# Mutating a minibinder against single-stranded DNA-binding protein

The target is single-stranded DNA-binding protein: MNNVQLEGNLARDIEISFSKNGMAVARGTVACNRRIKDGDEWKDTADFVPFTAFGALAEGMDQWSKGQRVWVFGRFSTSKYEKDGETRYSSNVIATAAGTALFPYKKKSEDGIPASQGNGFEDLGTPVDEELPF

The starting minibinder: GVKIKIKSYDNGEPEPFYMSVIMEDDDYYRRYRLLYNSKTGLLNITYIKRKNGSDDAKRYYERIKISKEEAKKIFKRMFDYFVNNYDAEIERQ

Modelled complex:
Amino acid sequence: MNNVQLEGNLARDIEISFSKNGMAVARGTVACNRRIKDGDEWKDTADFVPFTAFGALAEGMDQWSKGQRVWVFGRFSTSKYEKDGETRYSSNVIATAAGTALFPYKKKSEDGIPASQGNGFEDLGTPVDEELPF
Amino acid sequence: GVKIKIKSYDNGEPEPFYMSVIMEDDDYYRRYRLLYNSKTGLLNITYIKRKNGSDDAKRYYERIKISKEEAKKIFKRMFDYFVNNYDAEIERQ
């Protein structure tokens, strides 16, 4: 059994790339908070756990932004690569499921701006003082 | 400035299917993103506006089903808008 569960805040925006076959690949990092004892006191710290997702899951992660609360289920993976003629290893979590409660489809902003499906871009809830490329 | 990142498939499909535009000033971070999957015909449209120094953000997400030809028009309109109205730094992959 090789299972990893992460819950925390997204440390940076998701990086999206694509394979030669057009499969989406998402890479990110979850900041998982924990407390440690430092002398006589407890202090907060975080583990920064990198993850990779593929396909439809990766495309869904495009909705995520830095600081958002997320959860990731996956497996721990070790990959080999060559650097300067030496074999190296990197560790990663391969996501198999993920989600968030803070970015539902058509969620209203704190200003109550609704989502819609008009001619696309102008329905993004952009403030009226900004021009859109439509 | 404005940073534009564009990605295309490396399989004989030179047309962009991903574009991200990041705009930052002293007060706000803004990100516009388009992601198109030609196999499903789905375009993901995202916009985020975040006040600097805060986790407070306005978010918009829409997924629409459109043809590849209509998606190309949307990518071109967004690209042309930002390059014509801003001093844009472009990264292609």

Every structure and every effect on binding here is a computed prediction, not a measurement.

## 1. P14K and D55N

Both mutations sit in binder loops, where neither original residue has a steady target contact. Predicted binding is essentially unchanged, so the starting design remains the parent. The pose shifts, but K14 finds no partner and N55 only grazes target G67.

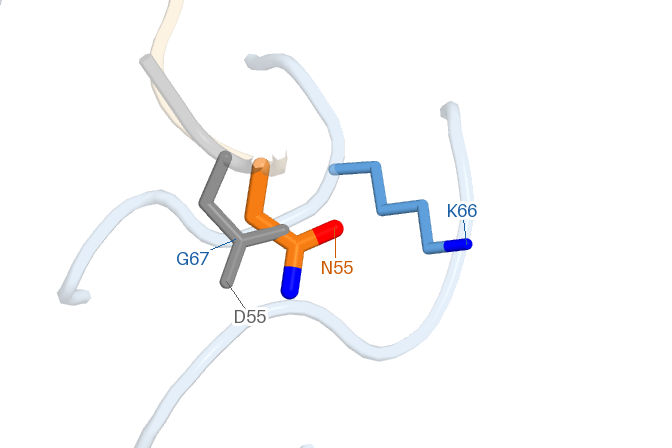
D55N near target K66 and G67, with the old binder laid onto the new pose (old side chain gray, new orange, target residues blue). These views use one predicted model apiece and draw its polar contacts as dashes; the text follows the consensus of the predictions, so the two can differ.

## 2. R33E and K39E

R33, on binder strand 3, packs against target D62 and forms a salt bridge with it, while loop residue K39 hydrogen-bonds to the backbone of target N21. With both charges reversed, predicted binding weakens, and the parent stays. No reliable pose emerges. Repulsion between E33 and D62 is a plausible cause, though K39E may contribute.

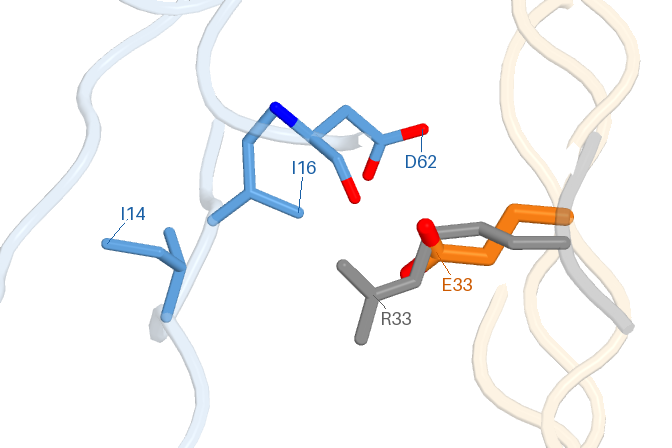
R33E with target I14, I16 and D62.

## 3. R30Q and K58G

On strand 3, R30 makes a salt bridge with target E130; on strand 5, K58 has no steady contact. My read of the prediction: probably no real difference in affinity, and no new parent. Q30 loses the bridge and G58 just brushes target V128. The pose shifts and trades contacts elsewhere, perhaps offsetting the loss.

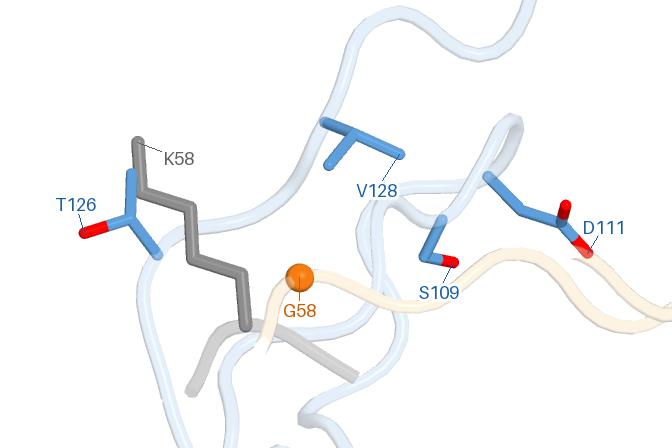
K58G with target S109, D111, T126 and V128.

## 4. N11D, K58R, Y61V and E62R

Of loop residue N11 and the three strand 5 residues, only Y61 has steady contacts, packing on target Q63 and Y105. The mutant's modelled grip neither tightens nor loosens, so the parent stands. In a shifted pose, V61 keeps Q63 and the other three remain unengaged. The Y105 contact looks dispensable.

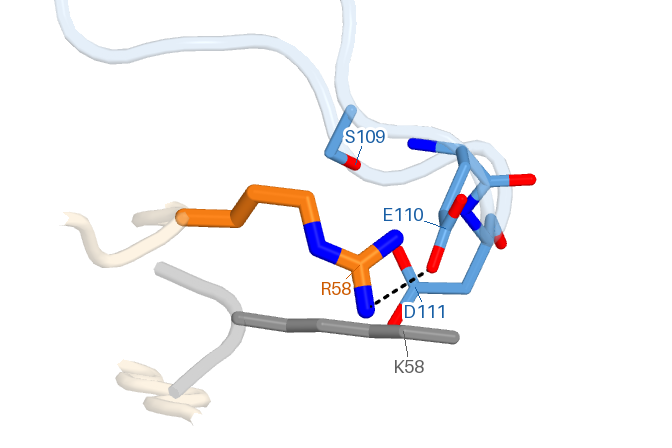
K58R with target S109, E110 and D111.

## 5. P16L and Y60R

P16, on strand 2, has no steady contact, and Y60, on strand 5, rests on target L124. Predicted binding improves greatly, making this the new parent.

The pose shifts: L16 packs on target F18, G22 and M23, and R60 lies against target L132. Leucine offers a hydrophobic patch more surface than proline and suits a strand better. That could explain the gain, but its share can't be separated from R60's.

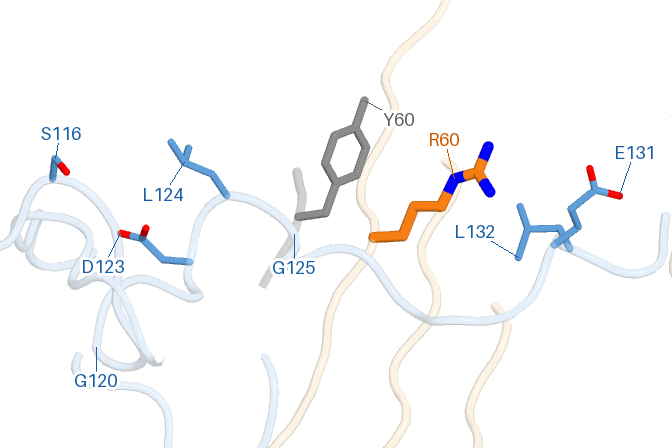
Y60R with target residues including L124, E131 and L132.

## 6. P14N, Y29K, D56Y and R77V

In the loops, P14 skims target G22 and D56 has no steady partner. Y29, on strand 3, hydrogen-bonds to target D13, and the helix's R77 packs on target F134. With these four mutations, computed binding drops, so we keep the parent.

N14 and Y56 add nothing, while V77 touches target P133 and F134. K29 fails to engage D13 despite its complementary charge, making the lost hydrogen bond one suspect.

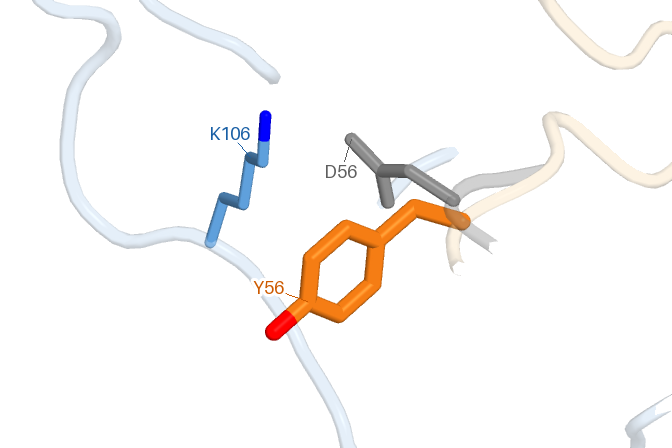
D56Y near target K106, with the old binder laid onto the new pose.

## 7. K7D and Y9F

Both sit on strand 1. K7 hydrogen-bonds to the backbone of target I16 and packs on target F18; Y9 covers target F18, N21 and G22. The prediction points to a probable loss in affinity, and the pair is set aside. F9 keeps the tyrosine's packing, and D7 still touches F18. The missing bond to I16 may be the cost.

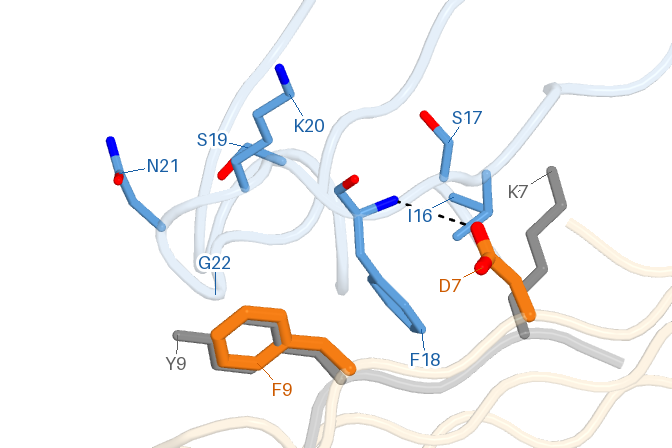
Y9F and K7D beside target I16 through G22.

## 8. Y61A and M78I

Y61 leans on target Q63 from strand 5, and M78 on target F134 from the helix. The predicted grip loosens, leaving the parent in place. Both new residues keep their partners, but the pose shifts and binder R30 loses its bridge to target E130. These smaller or differently shaped side chains may support the pose less well.

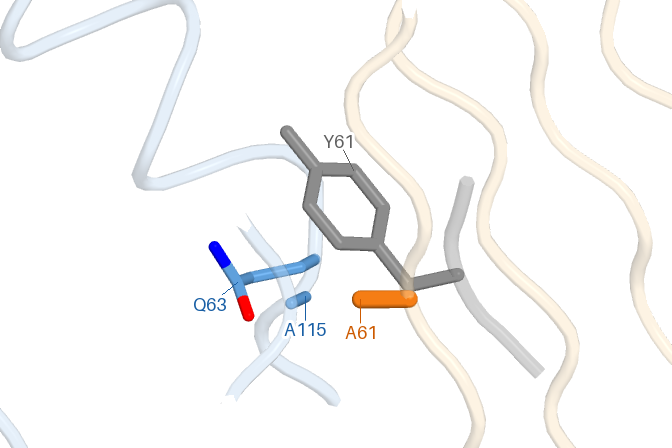
Y61A with target Q63 and A115.

## 9. L16I, N37S, R50K and I74A

L16 covers target F18, G22 and M23, while N37, on strand 3, packs against and hydrogen-bonds to target E59. Strand 4's R50 grazes target D13 and K66, and the helix's I74 packs on target F134.

Relative to the parent, which stays, predicted binding deteriorates sharply. No pose is trustworthy enough to read. Isoleucine branches closer to the backbone and serine may fall short of E59, but any of the four could be responsible.

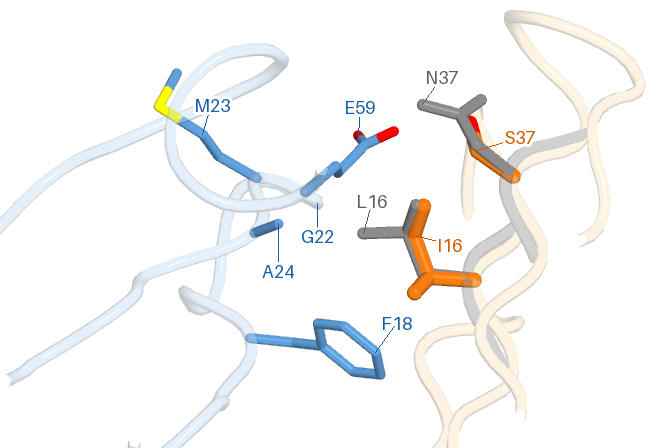
L16I and N37S near target F18, G22, M23, A24 and E59, with the mutant laid onto the parent's pose.

## 10. R60V, Y61S, R77I and Y81H

On strand 5, R60 and Y61 pack on target L132 and Q63; on the helix, R77 and Y81 pack on target F134 and P133. With this set, modelled binding weakens, and the parent holds.

S61 hydrogen-bonds to Q63 and the helix keeps its partners, but V60 meets target P127 instead of L132. Binder Y32 also leaves P133, so the target's tail may be less well held.

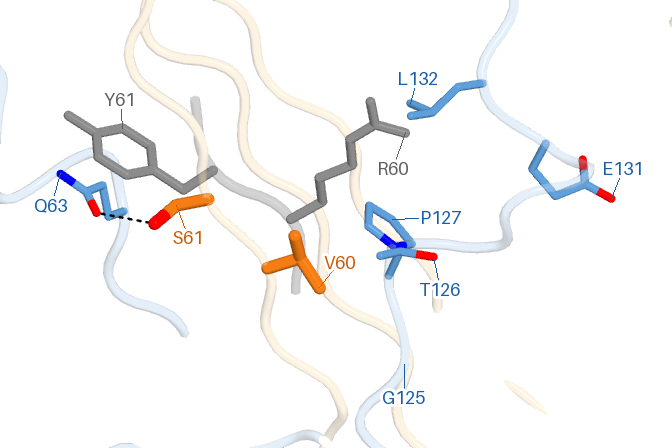
R60V and Y61S with target residues including Q63, P127 and L132.

## 11. K7R, L16K, I74K and M78L

K7 and L16 flank target F18, with K7 also bonding to the target I16 backbone and L16 reaching target G22 and M23. I74 and M78 pack on target F134. The computed verdict is probably lower affinity, so nothing carries forward.

K16 gains a salt bridge to target E59 and a hydrogen bond to the G22 backbone but leaves M23. R7 drops the I16 bond, while K74 and L78 stay on F134. The new polar contacts may not repay the lost packing and backbone bond.

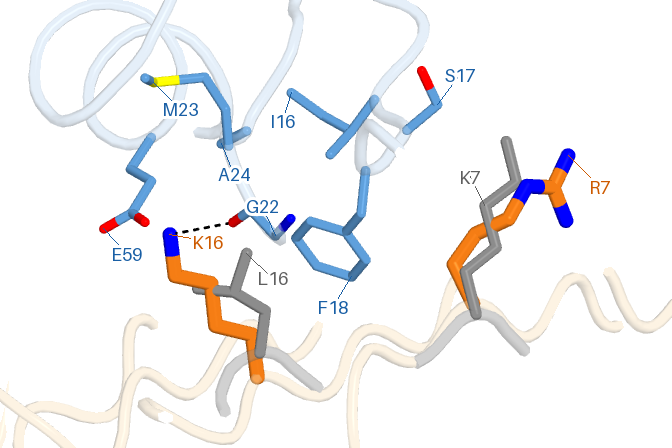
L16K and K7R with target residues including I16, F18, M23 and E59.

## 12. L16M and L35Y

Both leucines touch target F18. L16 also meets target G22 and M23, and strand 3's L35 meets target E59 and D62. The mutant's predicted hold slackens, and the parent remains.

M16 keeps the same partners. Y35 adds a hydrogen bond to E59 but loses D62, and binder N44 lets go of the E59 backbone. A tyrosine may be too bulky here.

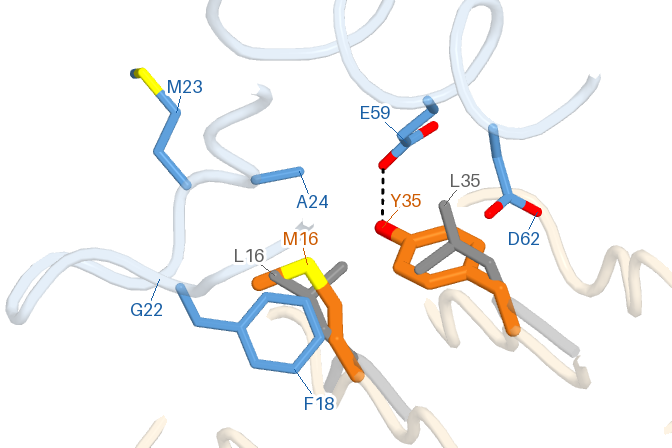
L16M and L35Y with target F18, G22, M23, A24, E59 and D62.

## 13. F17M, Y18L, K58Q and I74Y

On binder strand 2, F17 brushes target F18, and Y18 packs on target I16 and F18. K58 rests on target V128, and I74 on target F134. Predicted binding improves, and all four mutations enter the parent.

M17 and L18 keep the old contacts, while Y74 only skims F134. Q58 packs on target T126 and V128 and hydrogen-bonds to the target D129 backbone. Binder R33, N44 and T46 also gain contacts with target D62. Either cluster might account for the improvement.

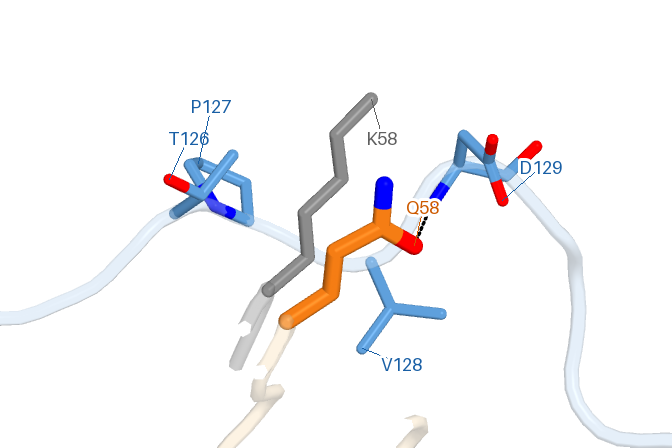
K58Q with target T126, P127, V128 and D129.

## 14. K7D and P14K

K7 now bridges to target E15 besides contacting target I16 and F18, and P14 grazes target G22. With this pair, computed binding improves, giving a new parent.

D7 packs on F18 and hydrogen-bonds to its backbone, K14 bonds to the G22 backbone, and binder K5 takes over the I16 backbone. These bonds may pin that stretch of the target. Both mutations appeared in earlier mutants without a gain, so context seems to matter.

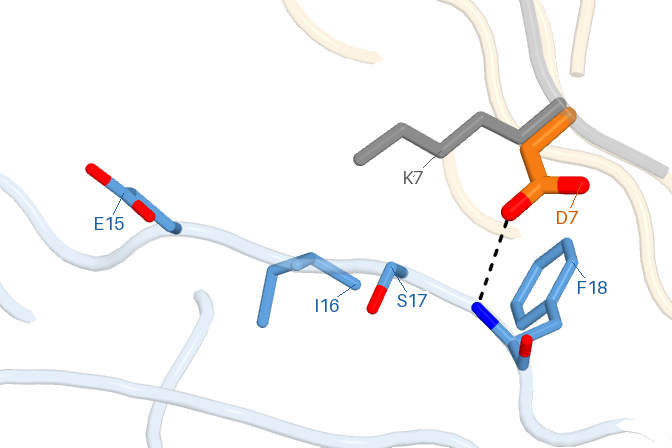
K7D with target E15, I16, S17 and F18.

## 15. Y9F and Y61F

Y9 packs on target K20, N21 and G22, and Y61 on target Q63. My reading of the model: probably no real change in affinity, so the parent keeps its tyrosines. The phenylalanines make the same contacts, suggesting neither hydroxyl matters much here.

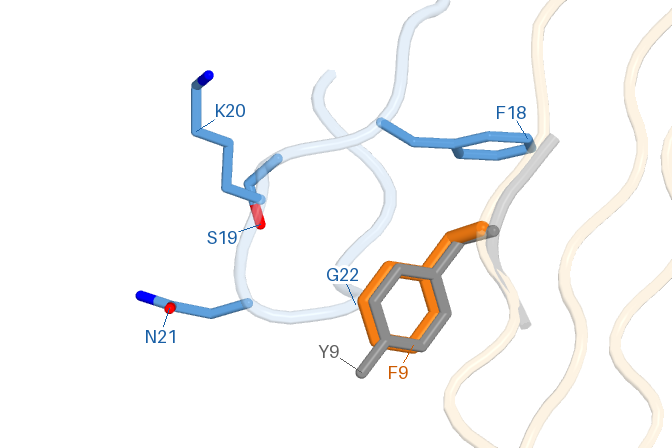
Y9F beside target F18 through G22.

## 16. N37H and I45L

N37 packs against and hydrogen-bonds to target E59, while strand 4's I45 only just reaches target L132. The predicted grip loosens dramatically, and the parent stays.

L45 packs on L132, but H37 hardly meets E59, and binder N44 loses its bond to that residue's backbone. As N37S also accompanied a large drop, asparagine's size and hydrogen-bonding geometry may be important.

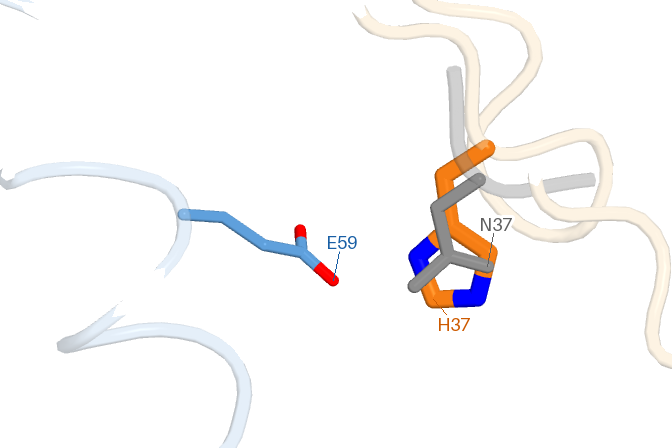
N37H with target E59.

## 17. R33V and I45W

R33 bridges to target D62 and hydrogen-bonds to the backbones of target I14 and D62; I45 skims target L132. Against the parent, which is retained, modelled binding falls steeply.

V33 is too short and nonpolar to make those bonds. W45 packs on L132, but binder Y32 and L34 lose target P133 and F134. Both the missing arginine and crowding by tryptophan are plausible causes.

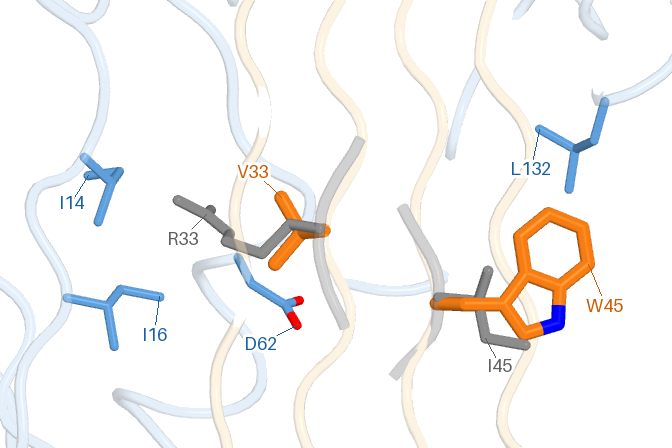
R33V and I45W with target I14, I16, D62 and L132.

## 18. K5V, K49E, R60D and F82N

Strand 1's K5 bonds to the target I16 backbone, and strand 4's K49 bridges to target D129 and E130. R60 packs on target L132, and the helix's F82 brushes target P133. With these mutations, predicted binding weakens, so the parent is unchanged.

The pose shifts. V5 and E49 have no steady partners, D60 meets target P114, and N82 bonds to target N119. Replacing two positive charges with negative ones likely repels the target's acidic tail.

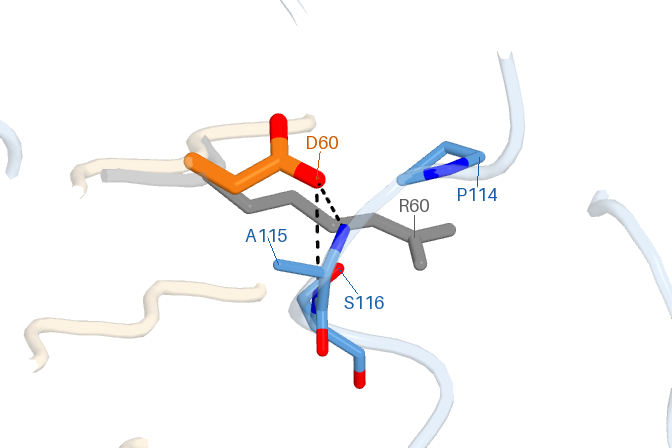
R60D near target P114, A115 and S116, with the old binder laid onto the new pose.

## 19. R30F, Y32Q, R33E and L34S

All four lie on strand 3. R30 and R33 bridge to target E130 and D62, Y32 packs on target L132, P133 and F134, and L34 also touches F134. The prediction is for a probable large loss in affinity, and the parent stands.

In a shifted pose, F30 finds L132, but Q32 and E33 make only glancing contacts and S34 has no steady one. Losing both salt bridges and the hydrophobic seat for the tail probably explains it.

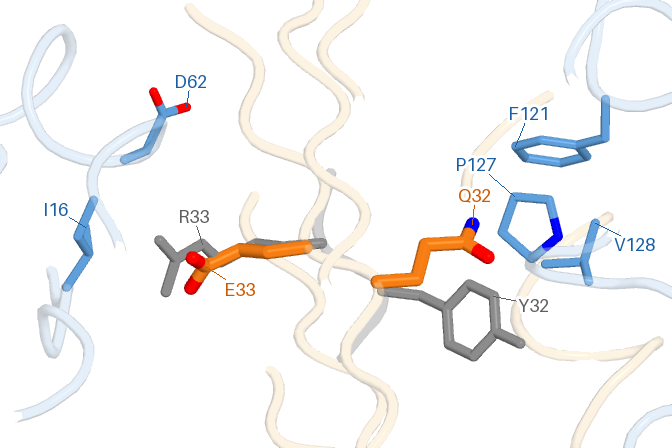
Y32Q and R33E near target I16, D62, F121, P127 and V128, with the old binder laid onto the new pose.

## What the predictions favor

The best design is mutant 14, carrying K7D, P14K, P16L, F17M, Y18L, K58Q, Y60R and I74Y: GVKIKIDSYDNGEKELMLMSVIMEDDDYYRRYRLLYNSKTGLLNITYIKRKNGSDDAQRRYERIKISKEEAKKYFKRMFDYFVNNYDAEIERQ

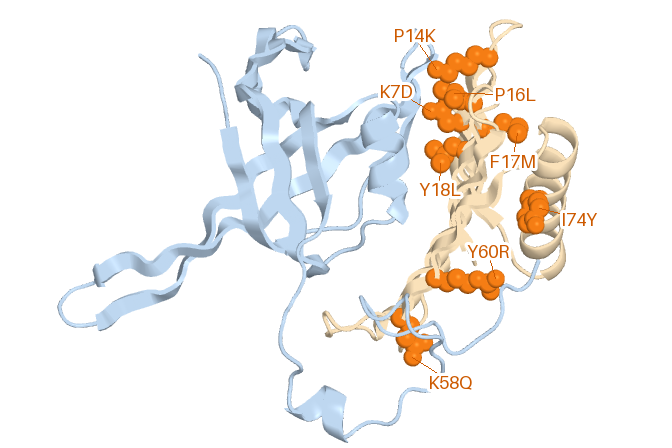
The final complex, target pale blue and binder pale orange, with side chains that differ from the start as orange spheres.

Its interface is confidently modelled, and its predicted binding is far better than the starting design's. Since mutations always came in groups, preferences at single positions are inferences.

Around target F18, the predictions favor leucines at binder positions 16, 18 and 35, an aromatic ring at 9, and hydrogen bonds from K5, D7 and K14 to the target backbone. At target E59 and D62, they favor binder N37 and R33, supported by N44. Every mutant that replaced L16, R33 or N37 fared worse.

The target's tail appears to want both positive charge and hydrophobic cover. Binder K49 and R30 meet its acidic residues, though R30 looked replaceable early on, and Q58 bonds to its backbone. Binder Y32, L34, R60, M78 and Y81 cradle target L132, P133 and F134.

The predictions argue against acidic residues at binder positions 33, 49 and 60, small polar ones at 32 and 34, and extra bulk at 35, 37 or 45.